Target, the chaperone NapD: MSLNEVHISSLIVHCAPEHLATIKSQIEEIDNAEIYGESPEGKIVVVMETENQGFITDNIEVINNLPNVLSTVLVYHQIETELDENESQNKNTGTQHSQTEGEV

Starting binder, a 126-residue nanobody: QVQLQESGGGLVQAGGSLRLSCAASGSISRLSRAGWYRQAPGKEREFVAGITRIGSTKYADSVKGRFTISRDNAKNTVYLQMNSLKPEDTAVYYCAVRVLHVLNDLGGEIDEYLYWGQGTQVTVSS

Structure prediction before any mutation:
Amino acid sequence: MSLNEVHISSLIVHCAPEHLATIKSQIEEIDNAEIYGESPEGKIVVVMETENQGFITDNIEVINNLPNVLSTVLVYHQIETELDENESQNKNTGTQHSQTEGEV
Amino acid sequence: QVQLQESGGGLVQAGGSLRLSCAASGSISRLSRAGWYRQAPGKEREFVAGITRIGSTKYADSVKGRFTISRDNAKNTVYLQMNSLKPEDTAVYYCAVRVLHVLNDLGGEIDEYLYWGQGTQVTVSS
């Protein structure tokens, strides 16, 4: 028996610096998206955890349509299924994934 | 650098209840999916319950309807409410959590790690 798959993704949102605060507030209204970083130059790091790729595409479309968003770039996408049965025998084991996958 | 603190195990009579907690602390950007596993003497570790960050749950058939997994994302804590306990539920219970580290300096890349707790004993007497 296993959990449903989950898509973990990271999106970079670009805007002019004067619009950062407003755009962050609007992104925070998206249920399955969270902000994990920003730069003063107008970059916002958004992490999404969704049930499928369609929800990722939907969220990107919503964000692209926000006023004053200049661009969005999907920079990370991994599919997680279940905690691996083999991993149940390992303690304190880290798992690292490639972060250079994915396109919008 | 991530620590898991499991609590809530112990000895209980059949039909009783226990609530297990697994609190994650340390250098954490985000907890992703989490779960509880158990291992009885002489048996392989088996899945008990799992939960995604967005709240989707799954249960082993042997515990469905009696156990409830939940989480508090603000506290980085996962819970297992165990009701109607039976002697066959006797085992060491382990929490497992997948921790994400968001690498803002590397353009939003994510490092992912799986952590296991040390286990907490649950003993159900008849």

The site is a group of NapD strands and their adjoining loops. Hydrophobic and aromatic target residues, including V6, I8, Y36, V47 and Y76, lie among the acidic E34, E49 and E80. The starting nanobody engages this surface through all three CDRs and part of its framework. Numbering runs sequentially along each chain rather than by an antibody scheme. All structures and outcomes here are computed from models of the interface, not measured. Each variant is made from, and compared with, the best design so far, called the working design.

## D111K

The D111K variant is predicted to bind about as well as the working design, which is kept. Although the pose shifts, neither aspartate nor lysine at this CDR3 position holds a lasting contact with NapD, which may be why reversing the charge matters little.

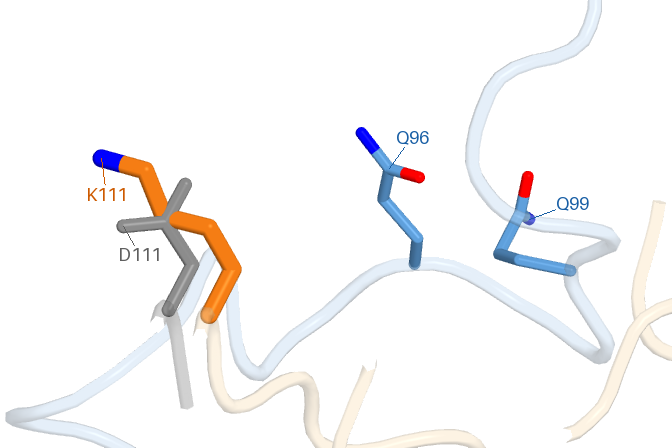
D111K with NapD Q96 and Q99, showing the old side chain in gray, the new one in orange and target residues in blue. Throughout, dashed lines are the polar contacts of just the one model drawn; the text follows the consensus of the predictions, so the two can differ.

## E112Y

E112Y yields a binder expected to grip the target less firmly than the working design. The CDR3 glutamate lies near NapD E80, so removing its charge could ease a repulsion, yet the tyrosine variant cannot be placed reliably on the target. The contacts do not explain the loss.

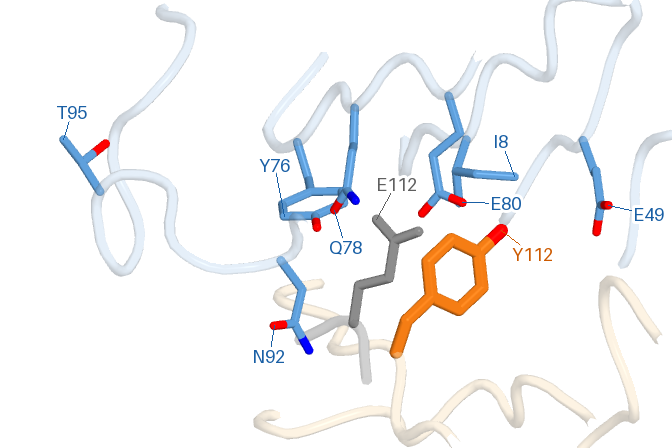
E112Y with surrounding NapD residues, including Y76, Q78 and E80.

## S56N

Variant S56N is modelled as affinity-preserving and is not carried forward. In CDR2, serine only grazes NapD E51, whereas asparagine forms a hydrogen bond with it. Such a bond may gain little over those both groups already make with water.

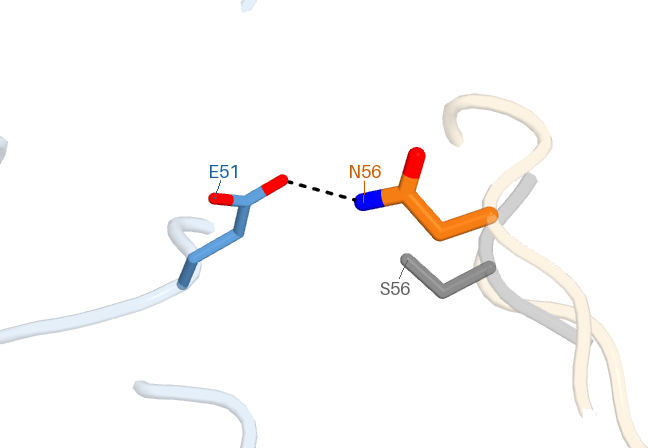
S56N beside NapD E51.

## R30N

The R30N variant is a weaker predicted binder than the working design. This CDR1 arginine forms salt bridges with NapD E34 and E49, hydrogen-bonds to Y36, and rests against Y36 and V47. With asparagine, no dependable pose emerges. A short, neutral side chain probably cannot serve both the acidic and the nonpolar parts of this patch.

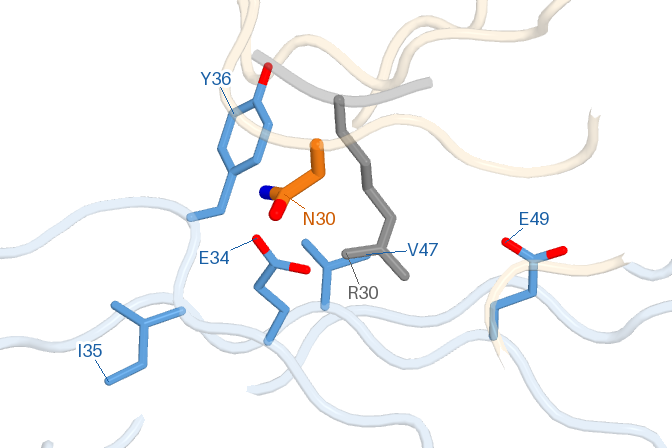
R30N with NapD E34, Y36, V47 and E49.

## G107I

G107I gives a binder computed to hold NapD less firmly than the working design. The CDR3 glycine lightly brushes target I12 and V75. Isoleucine would seem to suit such hydrophobic neighbours, but it leaves the binding mode uncertain, suggesting that the loop cannot accommodate its bulk.

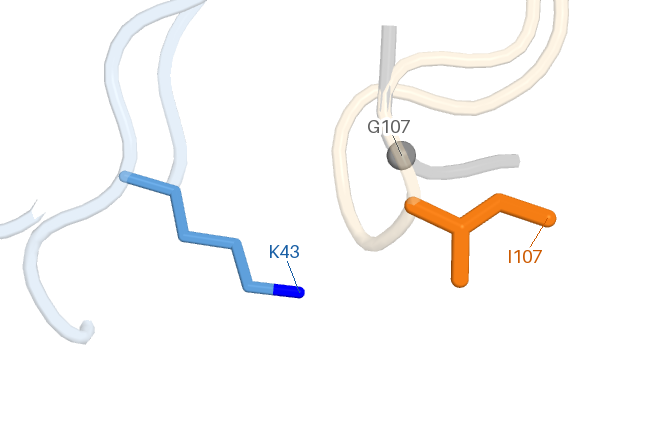
G107I with NapD K43.

## R98W

Variant R98W is predicted to lower affinity. At the base of CDR3, arginine lies against NapD E80 and forms salt bridges with E80 and E87. The tryptophan variant has no well-defined pose, perhaps because a broad, rigid ring fits poorly where a flexible chain sat.

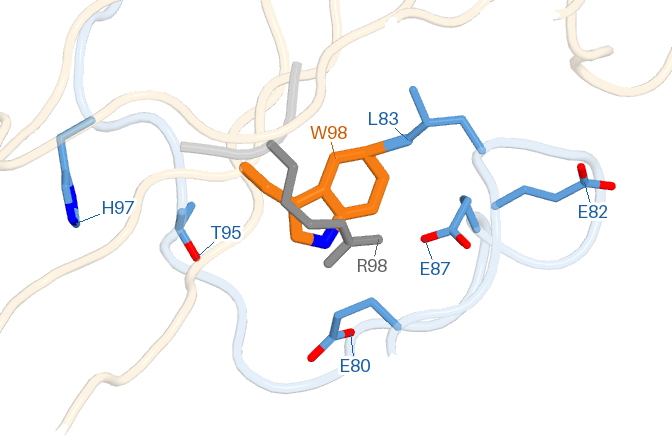
R98W among NapD residues including E80, L83 and E87.

## D111V

The D111V variant is expected to bind more weakly than the working design. The aspartate has no stable target partner to lose, yet with valine the complex is no longer modelled with confidence. Contacts offer no explanation, though the tolerance of lysine suggests that this CDR3 position prefers a polar side chain.

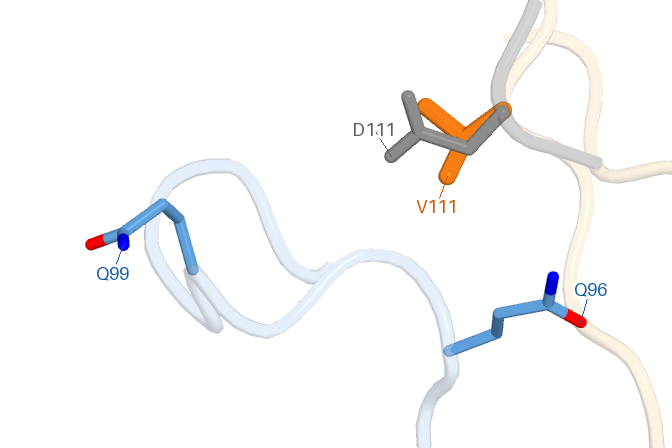
D111V with NapD Q96 and Q99.

## G108L

G108L yields a looser predicted grip than that of the working design. The backbone of this CDR3 glycine hydrogen-bonds to NapD S10, while the leucine variant finds no convincing placement. A side chain here may obstruct the close approach that the bond requires.

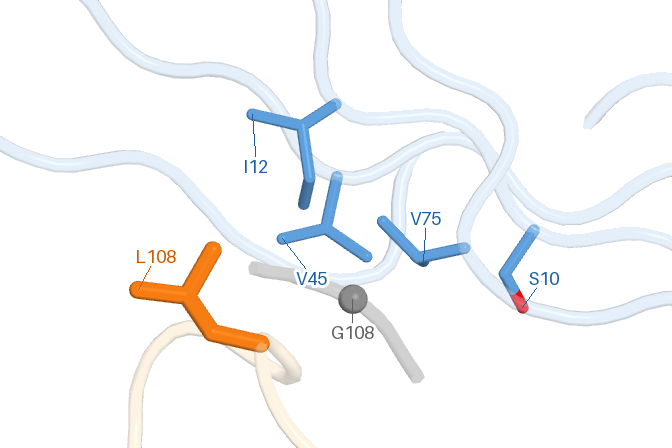
G108L with NapD S10, I12, V45 and V75.

## N104A

Variant N104A is computed to enhance affinity and becomes the working design. The CDR3 asparagine hydrogen-bonds to the backbone of NapD Y36; alanine gives up that bond and settles against target V45. The pose shifts, and binder R98 gains contact with target L83. A small nonpolar group plausibly suits this spot better than an amide, which must shed water to form its bond.

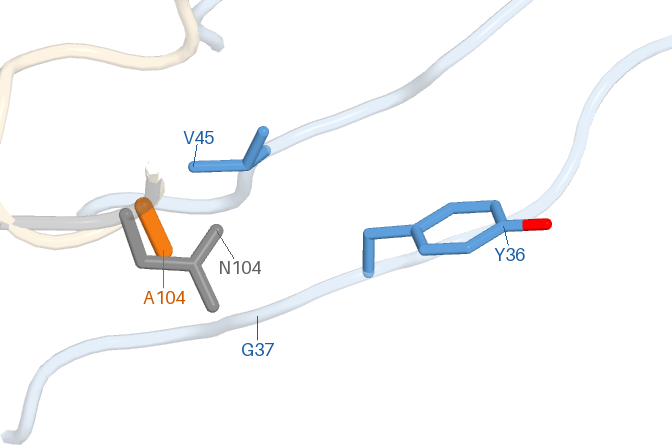
N104A with NapD Y36, G37 and V45.

## G107Y

The G107Y variant is modelled as a weaker binder than the working design, which now carries N104A. Glycine still skims NapD I12 and V75, and with tyrosine the binder's position becomes doubtful. As with isoleucine, size is the likely difficulty.

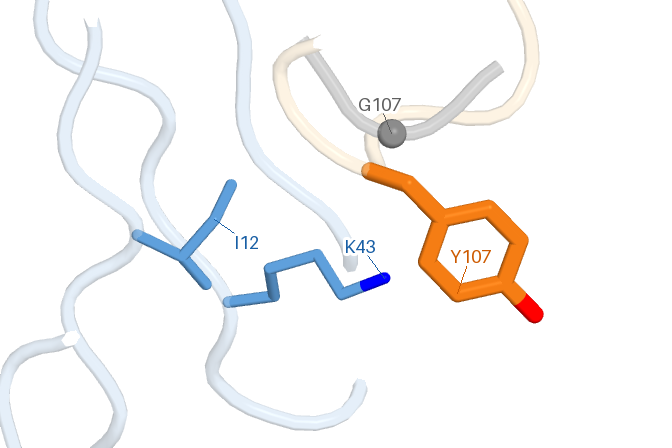
G107Y with NapD I12 and K43.

## G107S

G107S yields a binder predicted to grip the target more firmly, and it joins N104A in the working design. Serine touches NapD I12 and V75 as faintly as glycine does, but the pose shifts. The neighbouring binder residue L106 now lies against target G37 and S39 and makes a backbone hydrogen bond to K43, while binder I110 loses contact with target S10. The benefit appears indirect: serine may be small enough to fit while favoring a loop shape that presents L106 to the target.

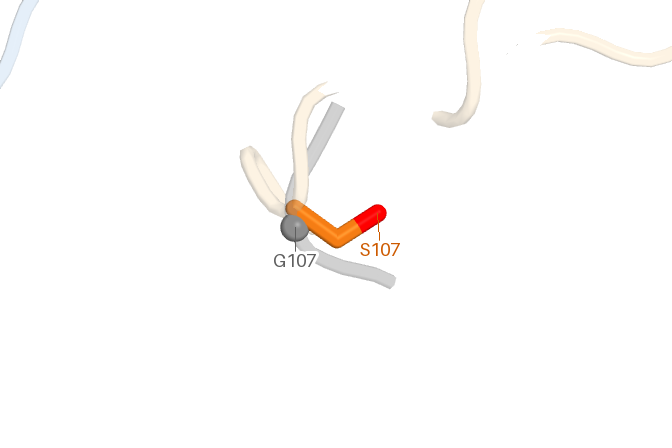
G107S, with the old binder laid onto the new pose and no target residue near enough to draw.

## G108V

Variant G108V is predicted to lower affinity sharply. Glycine's backbone bond to NapD S10 is still present in the working design, but the valine variant has no trustworthy pose. Together with leucine, this suggests that the position needs either the small size of glycine or its unusual backbone freedom.

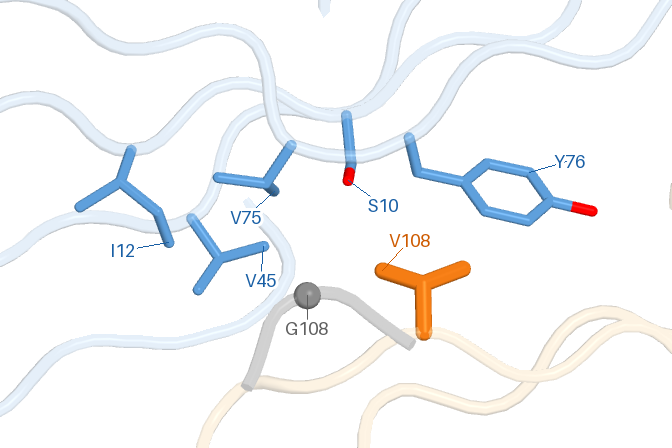
G108V with NapD S10, I12, V45, V75 and Y76.

## V102W

The V102W variant is computed to be a far weaker binder than the working design. In CDR3, valine nestles against NapD Y36 and V47, whereas tryptophan leaves the arrangement of the complex unresolved. The patch is hydrophobic, but probably too confined for an indole ring.

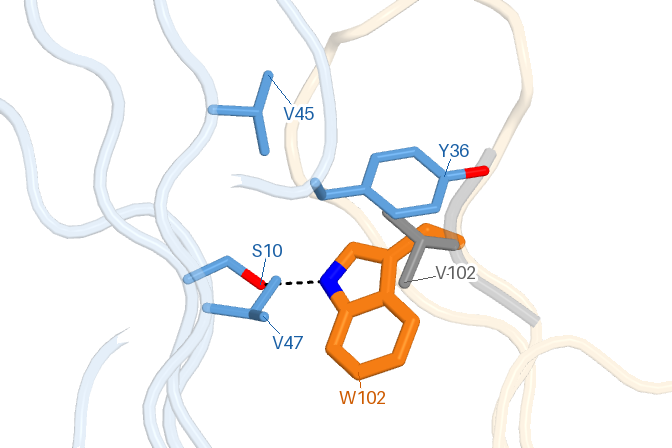
V102W with NapD S10, Y36, V45 and V47.

## R33P

R33P gives a binder expected to hold about as firmly as the working design, so arginine stays. This CDR1 arginine hydrogen-bonds to the backbone of NapD N4 and E80 and contacts V6, E82 and L83. Proline instead lies along target E80, T81, E82 and L83.

In the shifted pose, binder Y37 trades target L83 for S88, and binder F47 and T52 reach target E85 and E82, respectively. Binder R30 loses its packing against target Y36, and binder S32 its hydrogen bond to target E49. The gains and losses appear to cancel.

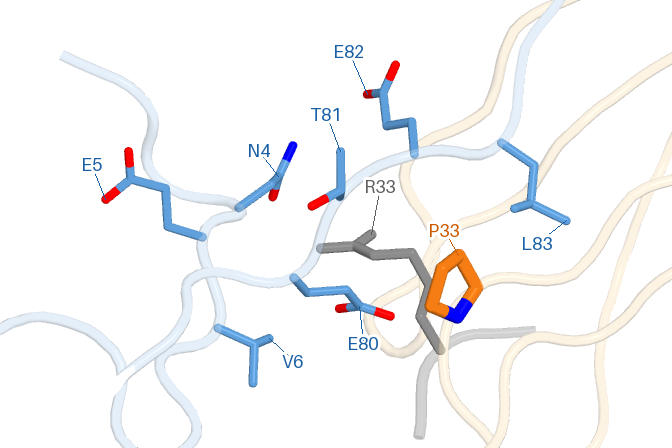
R33P with NapD N4 to V6 and E80 to L83.

## Y113N

Variant Y113N is modelled as preserving affinity and is not adopted. The CDR3 tyrosine hydrogen-bonds to the backbone of NapD T100, while asparagine has no persistent partner. The pose moves, and binder K58 loses its salt bridge to target E82. Neither interaction seems to contribute much.

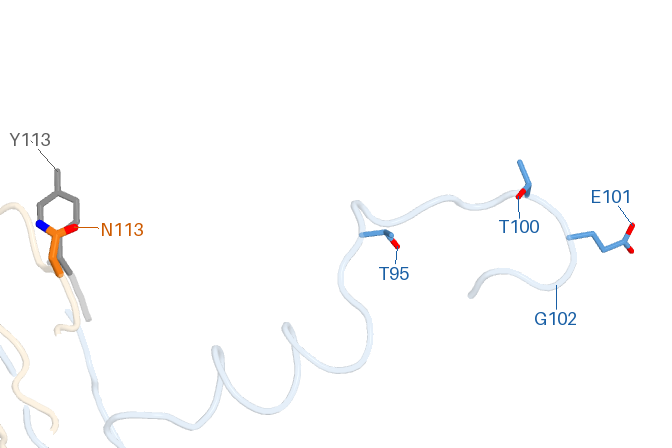
Y113N with NapD T95, T100, E101 and G102.

## V102L

The V102L variant is a weaker predicted binder than the working design. Leucine keeps valine's contact with NapD Y36 and adds a backbone hydrogen bond to it, but no longer meets target V47. As the pose shifts, binder R33 also loses its bond to the backbone of target N4. Taken with tryptophan, this implies that shape matters here as well as hydrophobicity, since even a modest enlargement disturbs the fit.

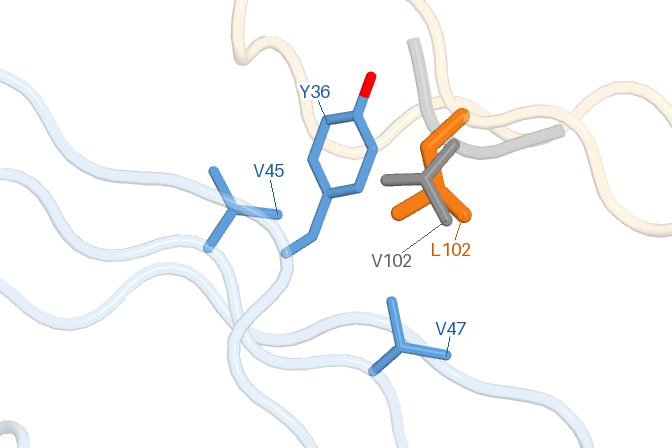
V102L with NapD Y36, V45 and V47.

## R98Q

R98Q yields a binder predicted to grip the target far more firmly, and it enters the working design. Before the mutation, arginine rests against NapD E80, forms a salt bridge with it and hydrogen-bonds to the backbone of target L83. Glutamine keeps only the packing against E80.

The gains lie elsewhere in a shifted pose. Binder R33 now lies against target L3 and E80 instead of L83, and framework Y37 hydrogen-bonds to the backbone of target L3, although binder K58 loses its salt bridge to target E82. Unlike bulky tryptophan, the smaller glutamine may let the nanobody settle against NapD's N-terminal segment, which would outweigh the lost charge pairing.

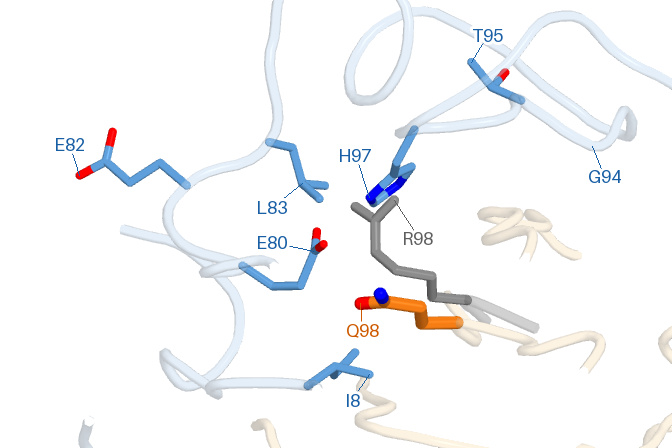
R98Q among NapD residues including I8, E80, E82 and L83.

## G35R

Variant G35R is computed to be strongly affinity-lowering and is discarded. The CDR1 glycine only just reaches NapD L3, while arginine presses against target L3 and L83. The pose shifts, however: binder Y37 loses both its packing and its hydrogen bond with target L3, and binder R33 loses its bond to the backbone of target N4. The long side chain seems to win its contacts by displacing more useful ones.

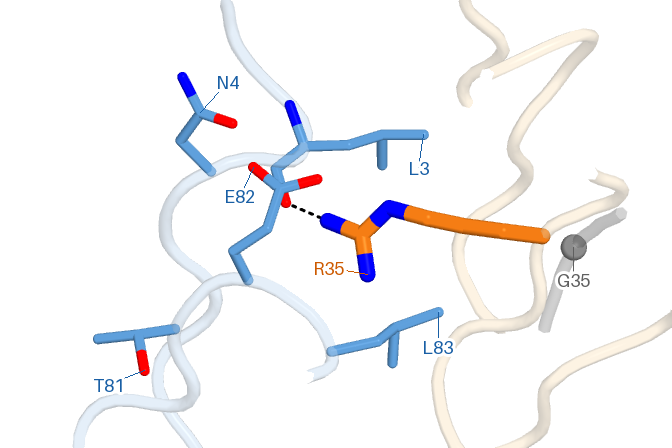
G35R with NapD L3, N4, T81, E82 and L83.

## The resulting design and its interface

The best design overall carries R98Q, N104A and G107S, all in CDR3, and is predicted to bind far better than the starting nanobody, with a confidently modelled interface.

Its sequence: QVQLQESGGGLVQAGGSLRLSCAASGSISRLSRAGWYRQAPGKEREFVAGITRIGSTKYADSVKGRFTISRDNAKNTVYLQMNSLKPEDTAVYYCAVQVLHVLADLSGEIDEYLYWGQGTQVTVSS

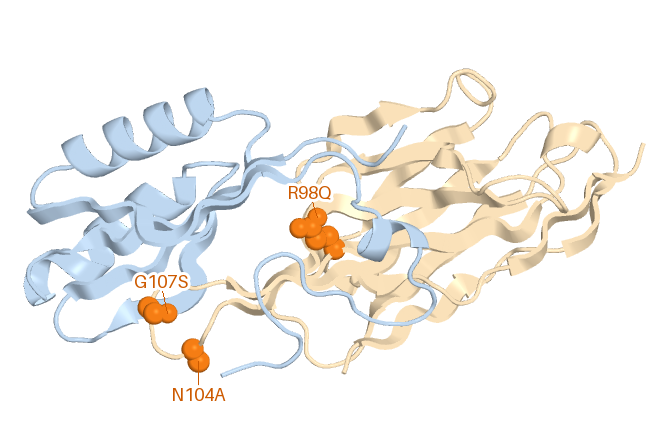
The whole final complex, with NapD in pale blue, the binder in pale orange and side chains that differ from the start as orange spheres.

The predictions favor a binder that covers NapD's strands with closely fitted nonpolar side chains. Binder V102 meets target Y36 and V47 and does better than either larger replacement. Around it, binder L100 covers target I8, binder I110 covers target V47 and Y76, and binder L106 lies across target G37, S39, K43 and V45, although these positions are untested by mutation. Small residues are preferred in between: alanine at binder position 104, serine at 107, and glycine at 108, whose backbone bonds to target S10.

Positive charge is favored selectively. Binder position 30 suits arginine, which reaches target E34 and E49 while lying against Y36 and V47, and binder R53 also pairs with target E34. At binder position 98, neutral glutamine does much better than arginine despite the nearby target E80. In the resulting pose, binder R33, Y37 and F47, together with CDR2, hold the target's N-terminal segment, and glycine at binder position 35 appears to leave room for it. The changes tried at binder positions 33, 56 and 113 make little difference.

The models chiefly disfavor added bulk, as seen at binder positions 35, 98, 102, 107 and 108, along with asparagine at 30, valine at 111 and tyrosine at 112. They favor modestly sized CDR3 residues that allow other parts of the binder to sit well on NapD, even at the cost of a direct hydrogen bond or salt bridge.